Student: How does a nanobody grip a surface that mixes charged arginines, greasy side chains and the exposed backbone of a strand? That is the problem at this site on bacterial N5-carboxyaminoimidazole ribonucleotide mutase.

The target sequence is: MTQPLVAVLMGSRSDLAIMEKTASVLGEFGVRHEVRVLSAHRSPGALDGYVKQAASAGVEVFICGAGMAAHLAGAVAARTTLPVIGVPLSATLGGLDALLSTVQMPPGVPVATVGVDGAKNAAYLAISILALKRPELAEKLRVHRERTAAEAGKEAAVPGVESHDHVPGVESHDRRPSRPGDPAGPRGPKEPGSSPRGGSPS

The starting nanobody, numbered sequentially rather than by an antibody scheme, is: EVQLQASGGGLVQPGGSLRLSCAASGITVSDVDMSWYRQAPGKQREVVATIYNTGYTNYQDSVEGRFTISRDMAKNTVYLQMNSLKPEDTAVYFCNAQDFDDEVKDYWGQGTQVTVSS

The predicted pose of the binder on its target:
């Protein structure tokens, strides 16, 4: 692949440190992308030309950092039917203004909005969209989630943390381990009362 | 007036190296996207490497790992370091600047010939 699939856009160089996190995740998954500033004073013709050129070159998803110039995501969304993901960026008001302006798009011109400064999740959402037609990306996402769950389990076992008293015998979220993809069932029946632990099947 | 002057081409043996230079005037290389394109005889011009106005870089698959695009903001110059050259890299190489500020504008330098042969 020689052409970017994802365009990572921001209104100012001051957003680069946050938006590089998007680029880092895309790179980790082998998703080609571009990373550029589109000026907040950009003419409608220049923006229209850029969006058309990016789509023609193979971009399938736009990710826009939406700081004080939150209009970038909306302006891109108005010029394409491709998915646009907005990353509300914290500014002087902790990003609430950016979040609200990003999520309040008119009908027919949506922006898919992640949390304030949620630059990594914007990349994961873009990868999820691309994975609809790319089984290799879907597998990479599955493996990544298993790895992340394993790391969380290691951190939960921090020495010196005492167990709380829990209500014994509560099984409300004990789950029959439906193990889709188990290549061969166990040879024998499972004994009554056996509970498989929460596992992370691959 | 925007001018891009590409230089550094030449004849080199397979496995050799060259560094192309693109000196810019009338624009600042960090404000625009800078690219190297190449065109072999009878083929369409194709993008080889791009450094975006953020400093982020992209490469054509056939050159990734062998070519490096960089910029020197003090000299207002973009470079293409070409290592492990192959006969397939033989082409005229062009420097391009693309600006999306007022209108979509493309600026092209003169070509510099790169020939890779035994």
């Amino acid at each position: 692949m020689t052409q970017p699939l994802v365009a990572v856009l921001m209104g100012s160089r001051s957003d680069l440190a946050i938006m590089e996190k998007t680029a880092s995740v895309l790179g980790e998954f082998g998703v080609r992308h571009e990373v550029r500033v589109l000026s907040a004073h950009r003419s409608p013709g220049a923006l229209d030309g850029y969006v058309k050129q990016a789509a023609s070159a193979g971009v399938e998803v736009f990710i826009c950092g939406a700081g004080m110039a939150a209009h970038l995501a909306g302006a891109v969304a108005a010029r394409t039917t491709l998915p646009v993901i907005g990353v509300p960026l914290s500014a002087t008001l902790g990003g609430l203004d950016a979040l609200l302006s990003t999520v309040q798009m008119p009908p027919g011109v949506p922006v898919a909005t992640v949390g304030v400064d949620g630059a990594k999740n914007a990349a994961y959402l873009a990868i999820s969209i691309l994975a609809l037609k790319r089984p290799e990306l879907a597998e990479k996402l599955r493996v990544h989630r298993e790895r992340t769950a394993a790391e969380a389990g290691k951190e939960a076992a921090v020495p010196g943390v005492e167990s709380h008293d829990h209500v014994p015998g509560v099984e409300s979220h004990d789950r029959r381990p439906s193990r889709p993809g188990d290549p061969a069932g166990p040879r024998g029946p499972k004994e009554p009362g056996s509970s498989p632990r929460g596992g992370s099947p691959s | 007036e925007v001018q891009l002057q590409a230089s550094g081409g030449g004849l080199v043996q397979p496995g050799g190296s060259l560094r192309l230079s693109c000196a810019a005037s009338g624009i600042t290389v960090s404000d625009v996207d800078m690219s190297w394109y190449r065109q072999a005889p009878g083929k369409q011009r194709e993008v080889v490497a791009t450094i975006y106005n953020t400093g982020y870089t992209n490469y054509q698959d056939s050159v990734e790992g062998r070519f490096t695009i960089s910029r020197d903001m003090a000299k207002n110059t973009v470079y293409l370091q070409m290592n492990s050259l192959k006969p397939e890299d033989t082409a005229v190489y062009f420097c391009n600047a693309q600006d999306f500020d007022d209108e979509v504008k493309d600026y092209w330098g003169q070509g510099t010939q790169v020939t890779v042969s035994s």

Tutor: Each kind of group needs a suitable partner at the right distance. The structures here are computed, so every effect on binding is a prediction, not a measurement.

Student: The binder's Gln98, in CDR3, hydrogen-bonds to the target's Gln53. What does Gln98 to Thr do?

Tutor: Predicted binding hardly changes, so the starting design stays. Thr98 has no steady target contact, while the binder's Val47 picks up the target's Met1. The hydrogen bond seems dispensable, unless that new contact compensates.

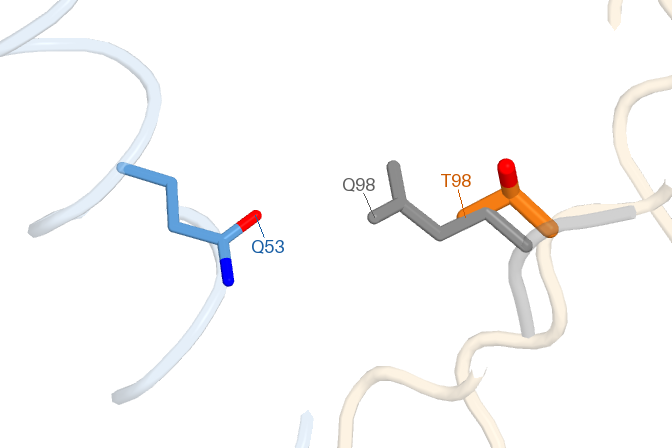
Gln98 to Thr beside the target's Gln53, with the old side chain gray, the new one orange and target residues blue. The close-ups each come from a single predicted structure, whose polar contacts are dashed; some don't hold up in repeat predictions, and the text doesn't count them.

Student: In CDR2, Tyr56 rests against the target's Ala23, His33 and Val35 and hydrogen-bonds to that histidine, while Tyr59 makes a backbone hydrogen bond with the target's Arg32. What about Tyr56 to Leu with Tyr59 to Ile?

Tutor: This variant is predicted to bind much worse, and it has no reliable placement on the target. Leucine lacks a flat ring and isoleucine might disturb the local backbone, but either substitution could be responsible.

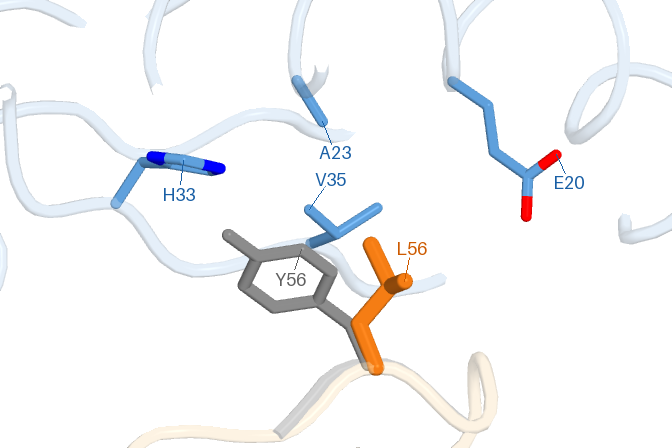
Tyr56 to Leu, overlaid on the earlier pose near the target's Glu20, Ala23, His33 and Val35.

Student: Asp33, in CDR1, forms a salt bridge with the target's Arg36. Asn53, in CDR2, lies against the target's Val37, hydrogen-bonds to its backbone, and makes a backbone hydrogen bond with the target's Arg13. Suppose we combine Asp33 to Gly and Asn53 to Ala?

Tutor: Much worse binding is predicted, and the docking becomes uncertain. A charge pair and a hydrogen-bonding amide disappear together, and both losses plausibly matter.

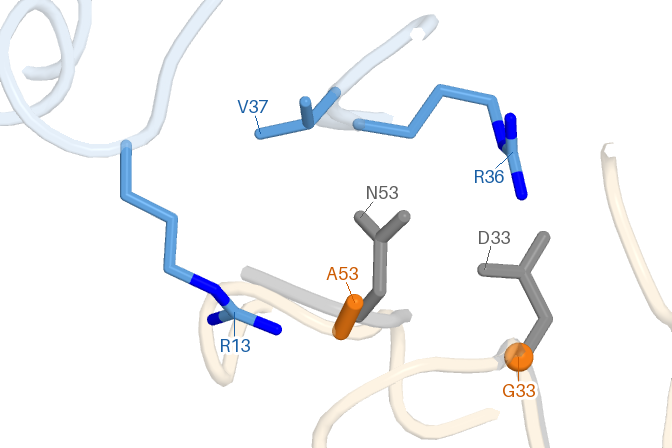
Asn53 to Ala and Asp33 to Gly on the earlier pose, with the target's Arg13, Arg36 and Val37.

Student: Ser30, in CDR1, has a backbone hydrogen bond with the target's Arg13, and Phe100, in CDR3, nestles against the target's Arg36, Tyr50 and Gln53. How does Ser30 to Arg with Phe100 to Asn fare?

Tutor: It is predicted to bind far worse, with no settled arrangement. The new arginine may repel the target's Arg13, and asparagine probably cannot replace the ring's broad nonpolar surface.

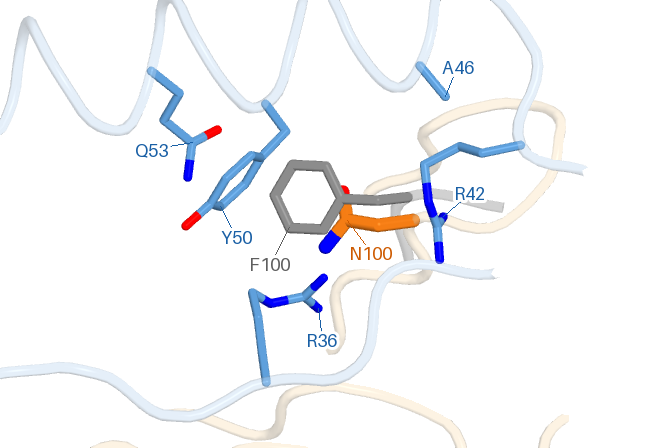
Phe100 to Asn on the earlier pose, near the target's Arg36, Tyr50 and Gln53.

Student: Asn58, in CDR2, hydrogen-bonds to the backbone of the target's His33. What if Asn58 to His accompanies Phe100 to Tyr, at that same ring position?

Tutor: Again the prediction is much worse binding, without a trustworthy pose. Histidine may miss the backbone bond, or tyrosine's hydroxyl may lack room. We cannot separate the two.

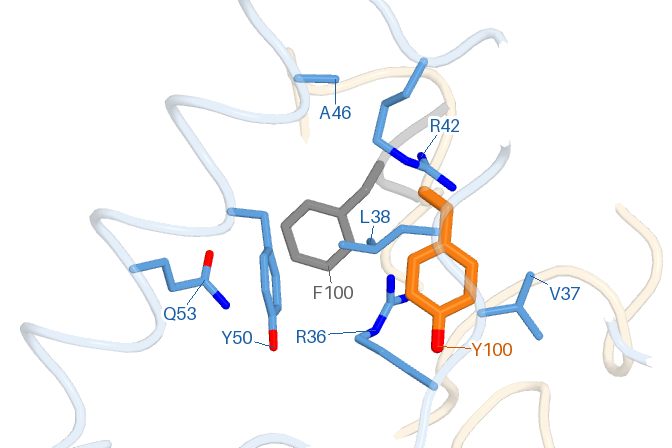
Phe100 to Tyr on the earlier pose, among the target's Arg36, Leu38, Ala46 and Tyr50.

Student: And Asn53 to Phe alone, where the binder meets the target's Arg13 and Val37?

Tutor: That substitution is enough to make predicted binding far worse and leave the complex ill defined. A phenyl ring cannot hydrogen-bond to backbone as an amide does, and it is probably too bulky here.

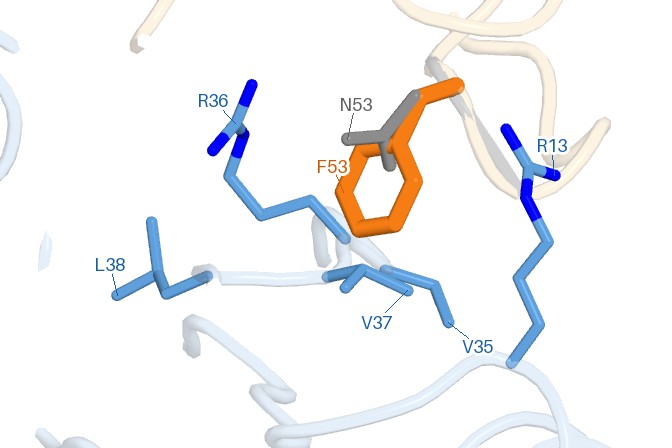
Asn53 to Phe on the earlier pose, near the target's Arg13, Arg36 and Val37.

Student: Its CDR2 neighbor Tyr52 leans on the target's Glu34 and Val35. What happens with Tyr52 to Val plus Asn53 to Gly?

Tutor: The pair is expected to bind much worse, and no convincing pose emerges. Valine covers less of the strand, while glycine removes the amide and may loosen the loop.

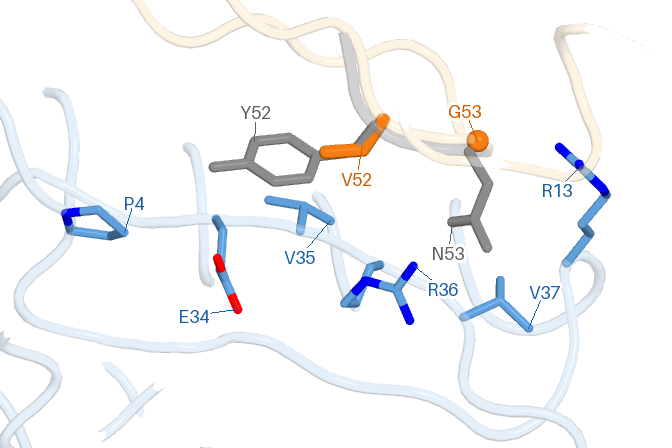
Tyr52 to Val and Asn53 to Gly on the earlier pose, along the target's Glu34 to Val37.

Student: Asn53 to Gln keeps an amide for the target's Val37, and Phe100 to Trp keeps a ring for its Arg36 and Tyr50. How do they do together?

Tutor: Far worse, by the prediction, and the binder's position is unresolved. Both side chains grow, so either might overreach its place. Keeping the chemical class need not preserve the geometry.

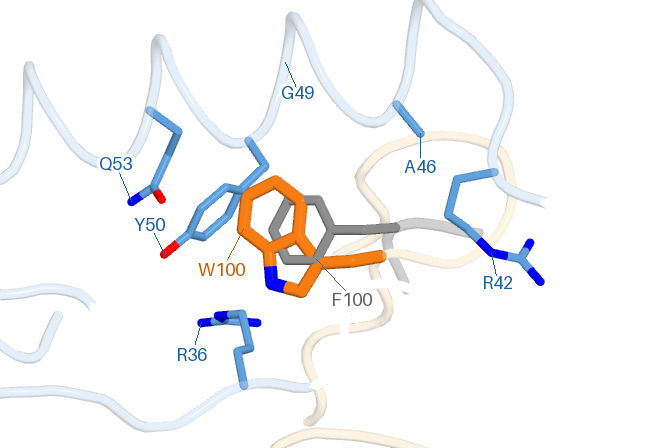
Phe100 to Trp, with the target's Arg36, Ala46, Tyr50 and Gln53.

Student: Thr54, in CDR2, tucks against the target's Met10, Leu16, Val35 and Arg36, and hydrogen-bonds to the backbone of that valine. What about Thr54 to Tyr?

Tutor: The variant is predicted to bind much worse and finds no dependable fit. Threonine offers a methyl for packing and a hydroxyl close to its own backbone. Tyrosine holds its hydroxyl much farther out, on a ring that probably crowds this spot.

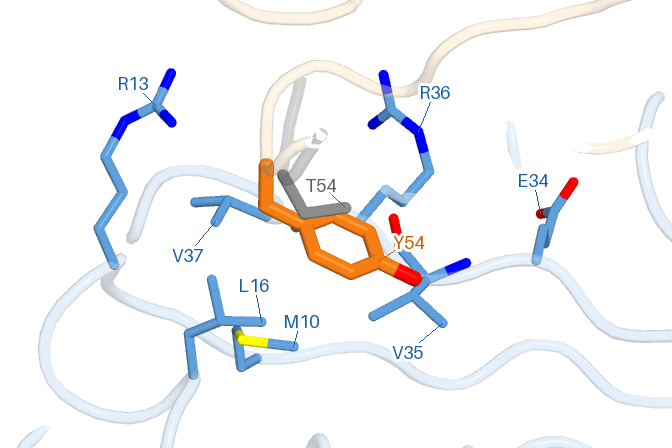
Thr54 to Tyr on the earlier pose, near the target's Met10, Leu16, Val35 and Arg36.

Student: What of Asp33 to Gln with Asn58 to Asp, changing the partners of the target's Arg36 and His33?

Tutor: Predicted binding is far worse, with the pose in doubt. Glutamine has no charge to pair with arginine, and aspartate cannot donate a hydrogen bond to a backbone carbonyl. Either could explain it.

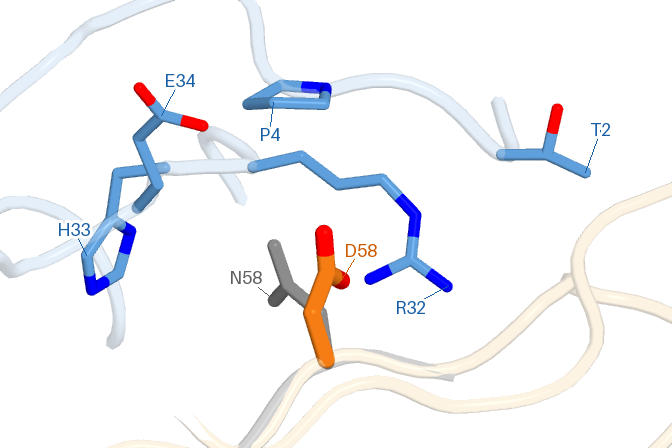
Asn58 to Asp on the earlier pose, beside the target's Arg32, His33 and Glu34.

Student: Take Tyr56 again, with its contacts to the target's Ala23, His33 and Val35. What does Tyr56 to His do?

Tutor: It is predicted to bind better and becomes the best design so far. His56 sits against the target's Glu20 and Val35, losing the Ala23 contact and the hydrogen bond. A smaller ring that is still flat and polar may suit this edge near an acidic side chain, in a way leucine might not.

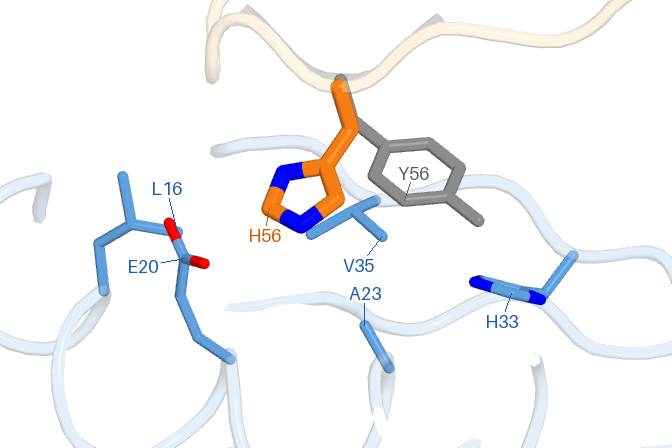
Tyr56 to His, with the target's Glu20, Ala23, His33 and Val35.

Student: With His56 in place, consider Asp33 to Gly and Asp101 to Ala. The first aspartate pairs with the target's Arg36, and the second, in CDR3, only grazes the target's Arg42, Ser43 and Ala46.

Tutor: This is predicted to bind far worse than the best design so far, with no clear docking. I suspect the lost salt bridge, since every variant lacking Asp33 fares badly, but each carries a second substitution.

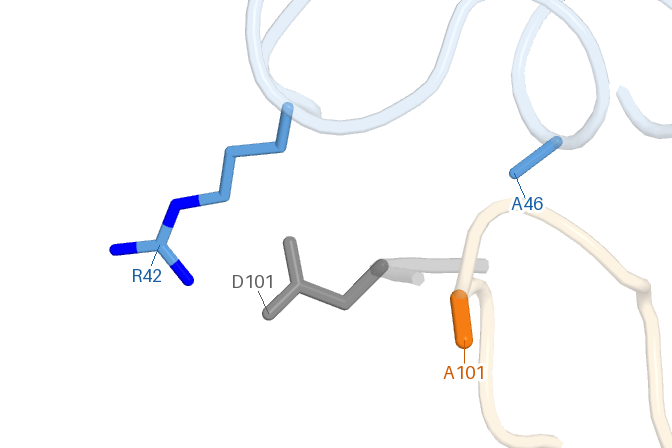
Asp101 to Ala on the earlier pose, near the target's Arg42 and Ala46.

Student: Tyr52 now lies across the target's Glu34, Val35 and Arg36. How about Tyr52 to Asn?

Tutor: Much worse binding is expected, and the placement is unreliable. This single substitution suggests that the broad ring matters, which also fits the variant containing Val52.

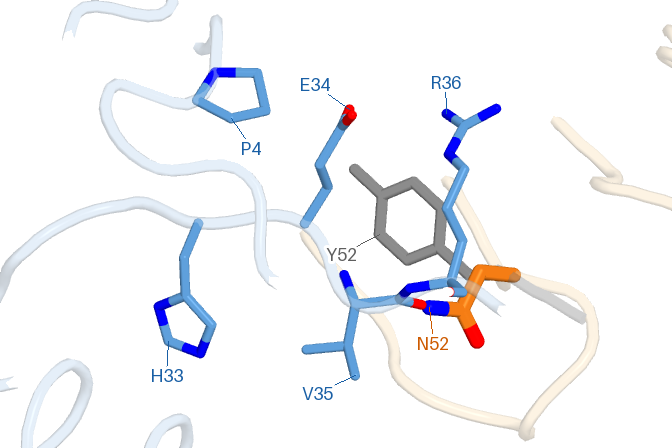
Tyr52 to Asn on the earlier pose, beside the target's Glu34, Val35 and Arg36.

Student: Gln98 still hydrogen-bonds to the target's Gln53, and Asp102, also in CDR3, has a backbone hydrogen bond with the target's Ser43. What comes of Gln98 to Lys with Asp102 to Val?

Tutor: The prediction is better binding, so both join His56 in the best design so far. Lys98 rests against the target's Gln53, and Val102 keeps the backbone bond. The pose shifts, and the binder's Tyr52 loses touch with the target's Val35. These contacts do not readily explain the gain, and neither substitution can take the credit alone.

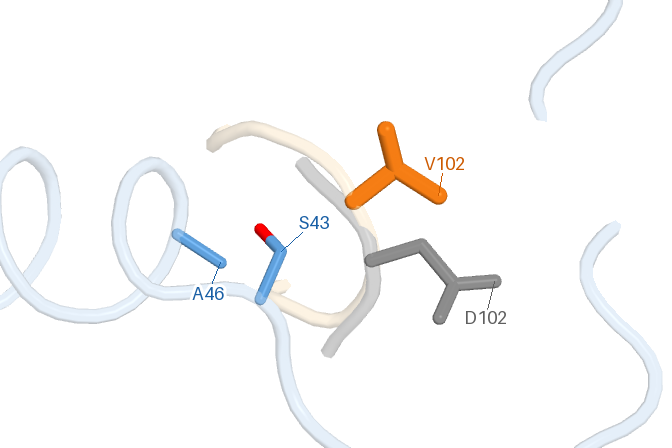
Asp102 to Val near the target's Ser43 and Ala46, with the old binder laid onto the new pose.

Student: From there, Phe100 touches the target's Arg36 and Tyr50, and Val102 bonds to its Ser43. What about Phe100 to Asp with Val102 to Thr?

Tutor: That variant is predicted to bind far worse and lacks a credible pose. Aspartate might attract the arginine, but it gives up the ring's packing. That seems a likelier cause than the similarly sized threonine, though it is not isolated.

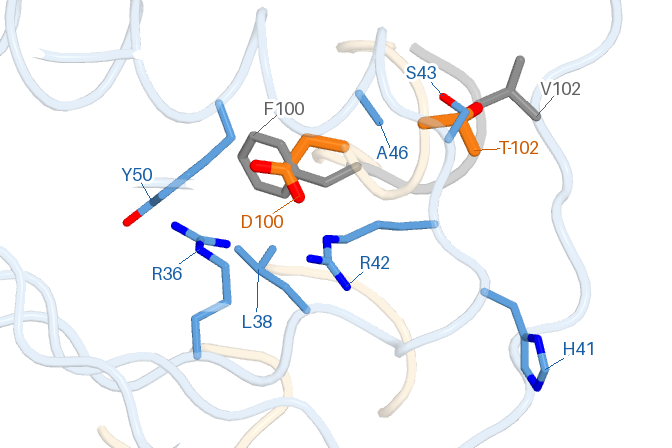
Phe100 to Asp and Val102 to Thr on the earlier pose, near the target's Arg36, Ser43 and Tyr50.

Student: Asp101 now shares a backbone-to-backbone hydrogen bond with the target's Ser43, while Lys105, also in CDR3, has no lasting target contact. What about Asp101 to Glu with Lys105 to Arg?

Tutor: Binding is predicted to be about the same, so neither is carried forward. Glu101 keeps the backbone bond and Arg105 gains no steady partner. That makes sense for substitutions that preserve charge and leave the bonding atoms intact.

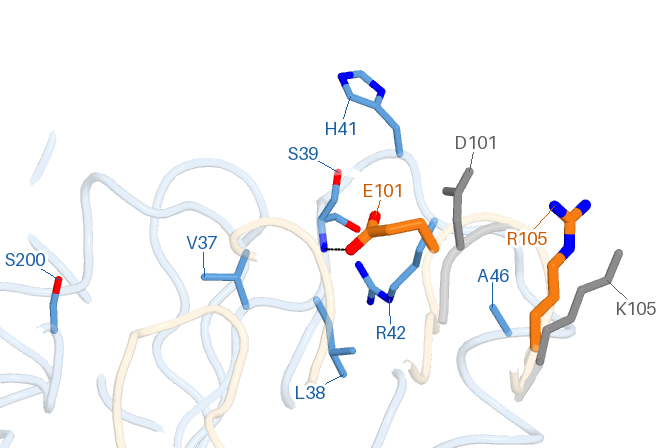
Asp101 to Glu and Lys105 to Arg, with nearby target residues including His41, Arg42 and Ala46.

Student: Which design is best overall?

Tutor: The one with Tyr56 to His, Gln98 to Lys and Asp102 to Val. It is predicted to bind far better than the start, with a confidently modeled interface in which His56 touches the target's His33 and Val35.

Its sequence is: EVQLQASGGGLVQPGGSLRLSCAASGITVSDVDMSWYRQAPGKQREVVATIYNTGHTNYQDSVEGRFTISRDMAKNTVYLQMNSLKPEDTAVYFCNAKDFDVEVKDYWGQGTQVTVSS

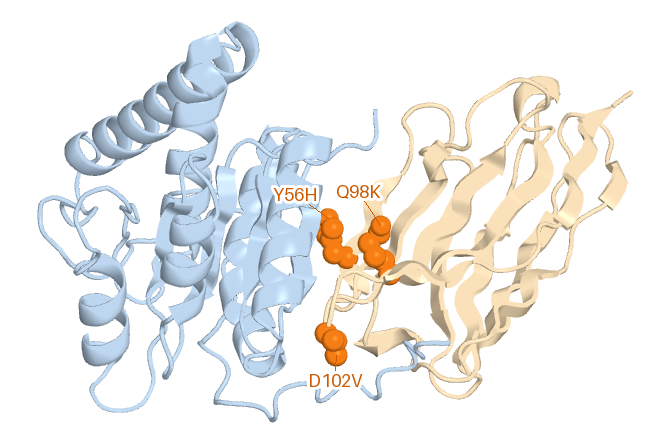
The final complex, with the target pale blue, the binder pale orange and the changed side chains as orange spheres.

Student: So what does this target want from a binder?

Tutor: The predictions favor a CDR2 fitted closely to the target's strand from His33 to Val37. On the binder, that means a broad ring at Tyr52, compact hydrogen-bonding side chains at Asn53 and Thr54, and a smaller polar ring at His56. Single substitutions support each of those positions.

Less directly, they favor keeping the binder's Asn58 against the strand's backbone, Asp33 opposite the target's Arg36, and Phe100 against that arginine and the target's Tyr50. The binder's Asp31 also pairs with the target's Arg13, though no variant tests it. There is more freedom at binder positions 98, 101, 102 and 105, with Lys98 and Val102 favored as a pair.

The predictions argue against bulky rings at binder positions 53 and 54 and against shrinking Tyr52. With less certainty, they also warn against removing the charge of Asp33 or replacing Phe100, even with another aromatic residue.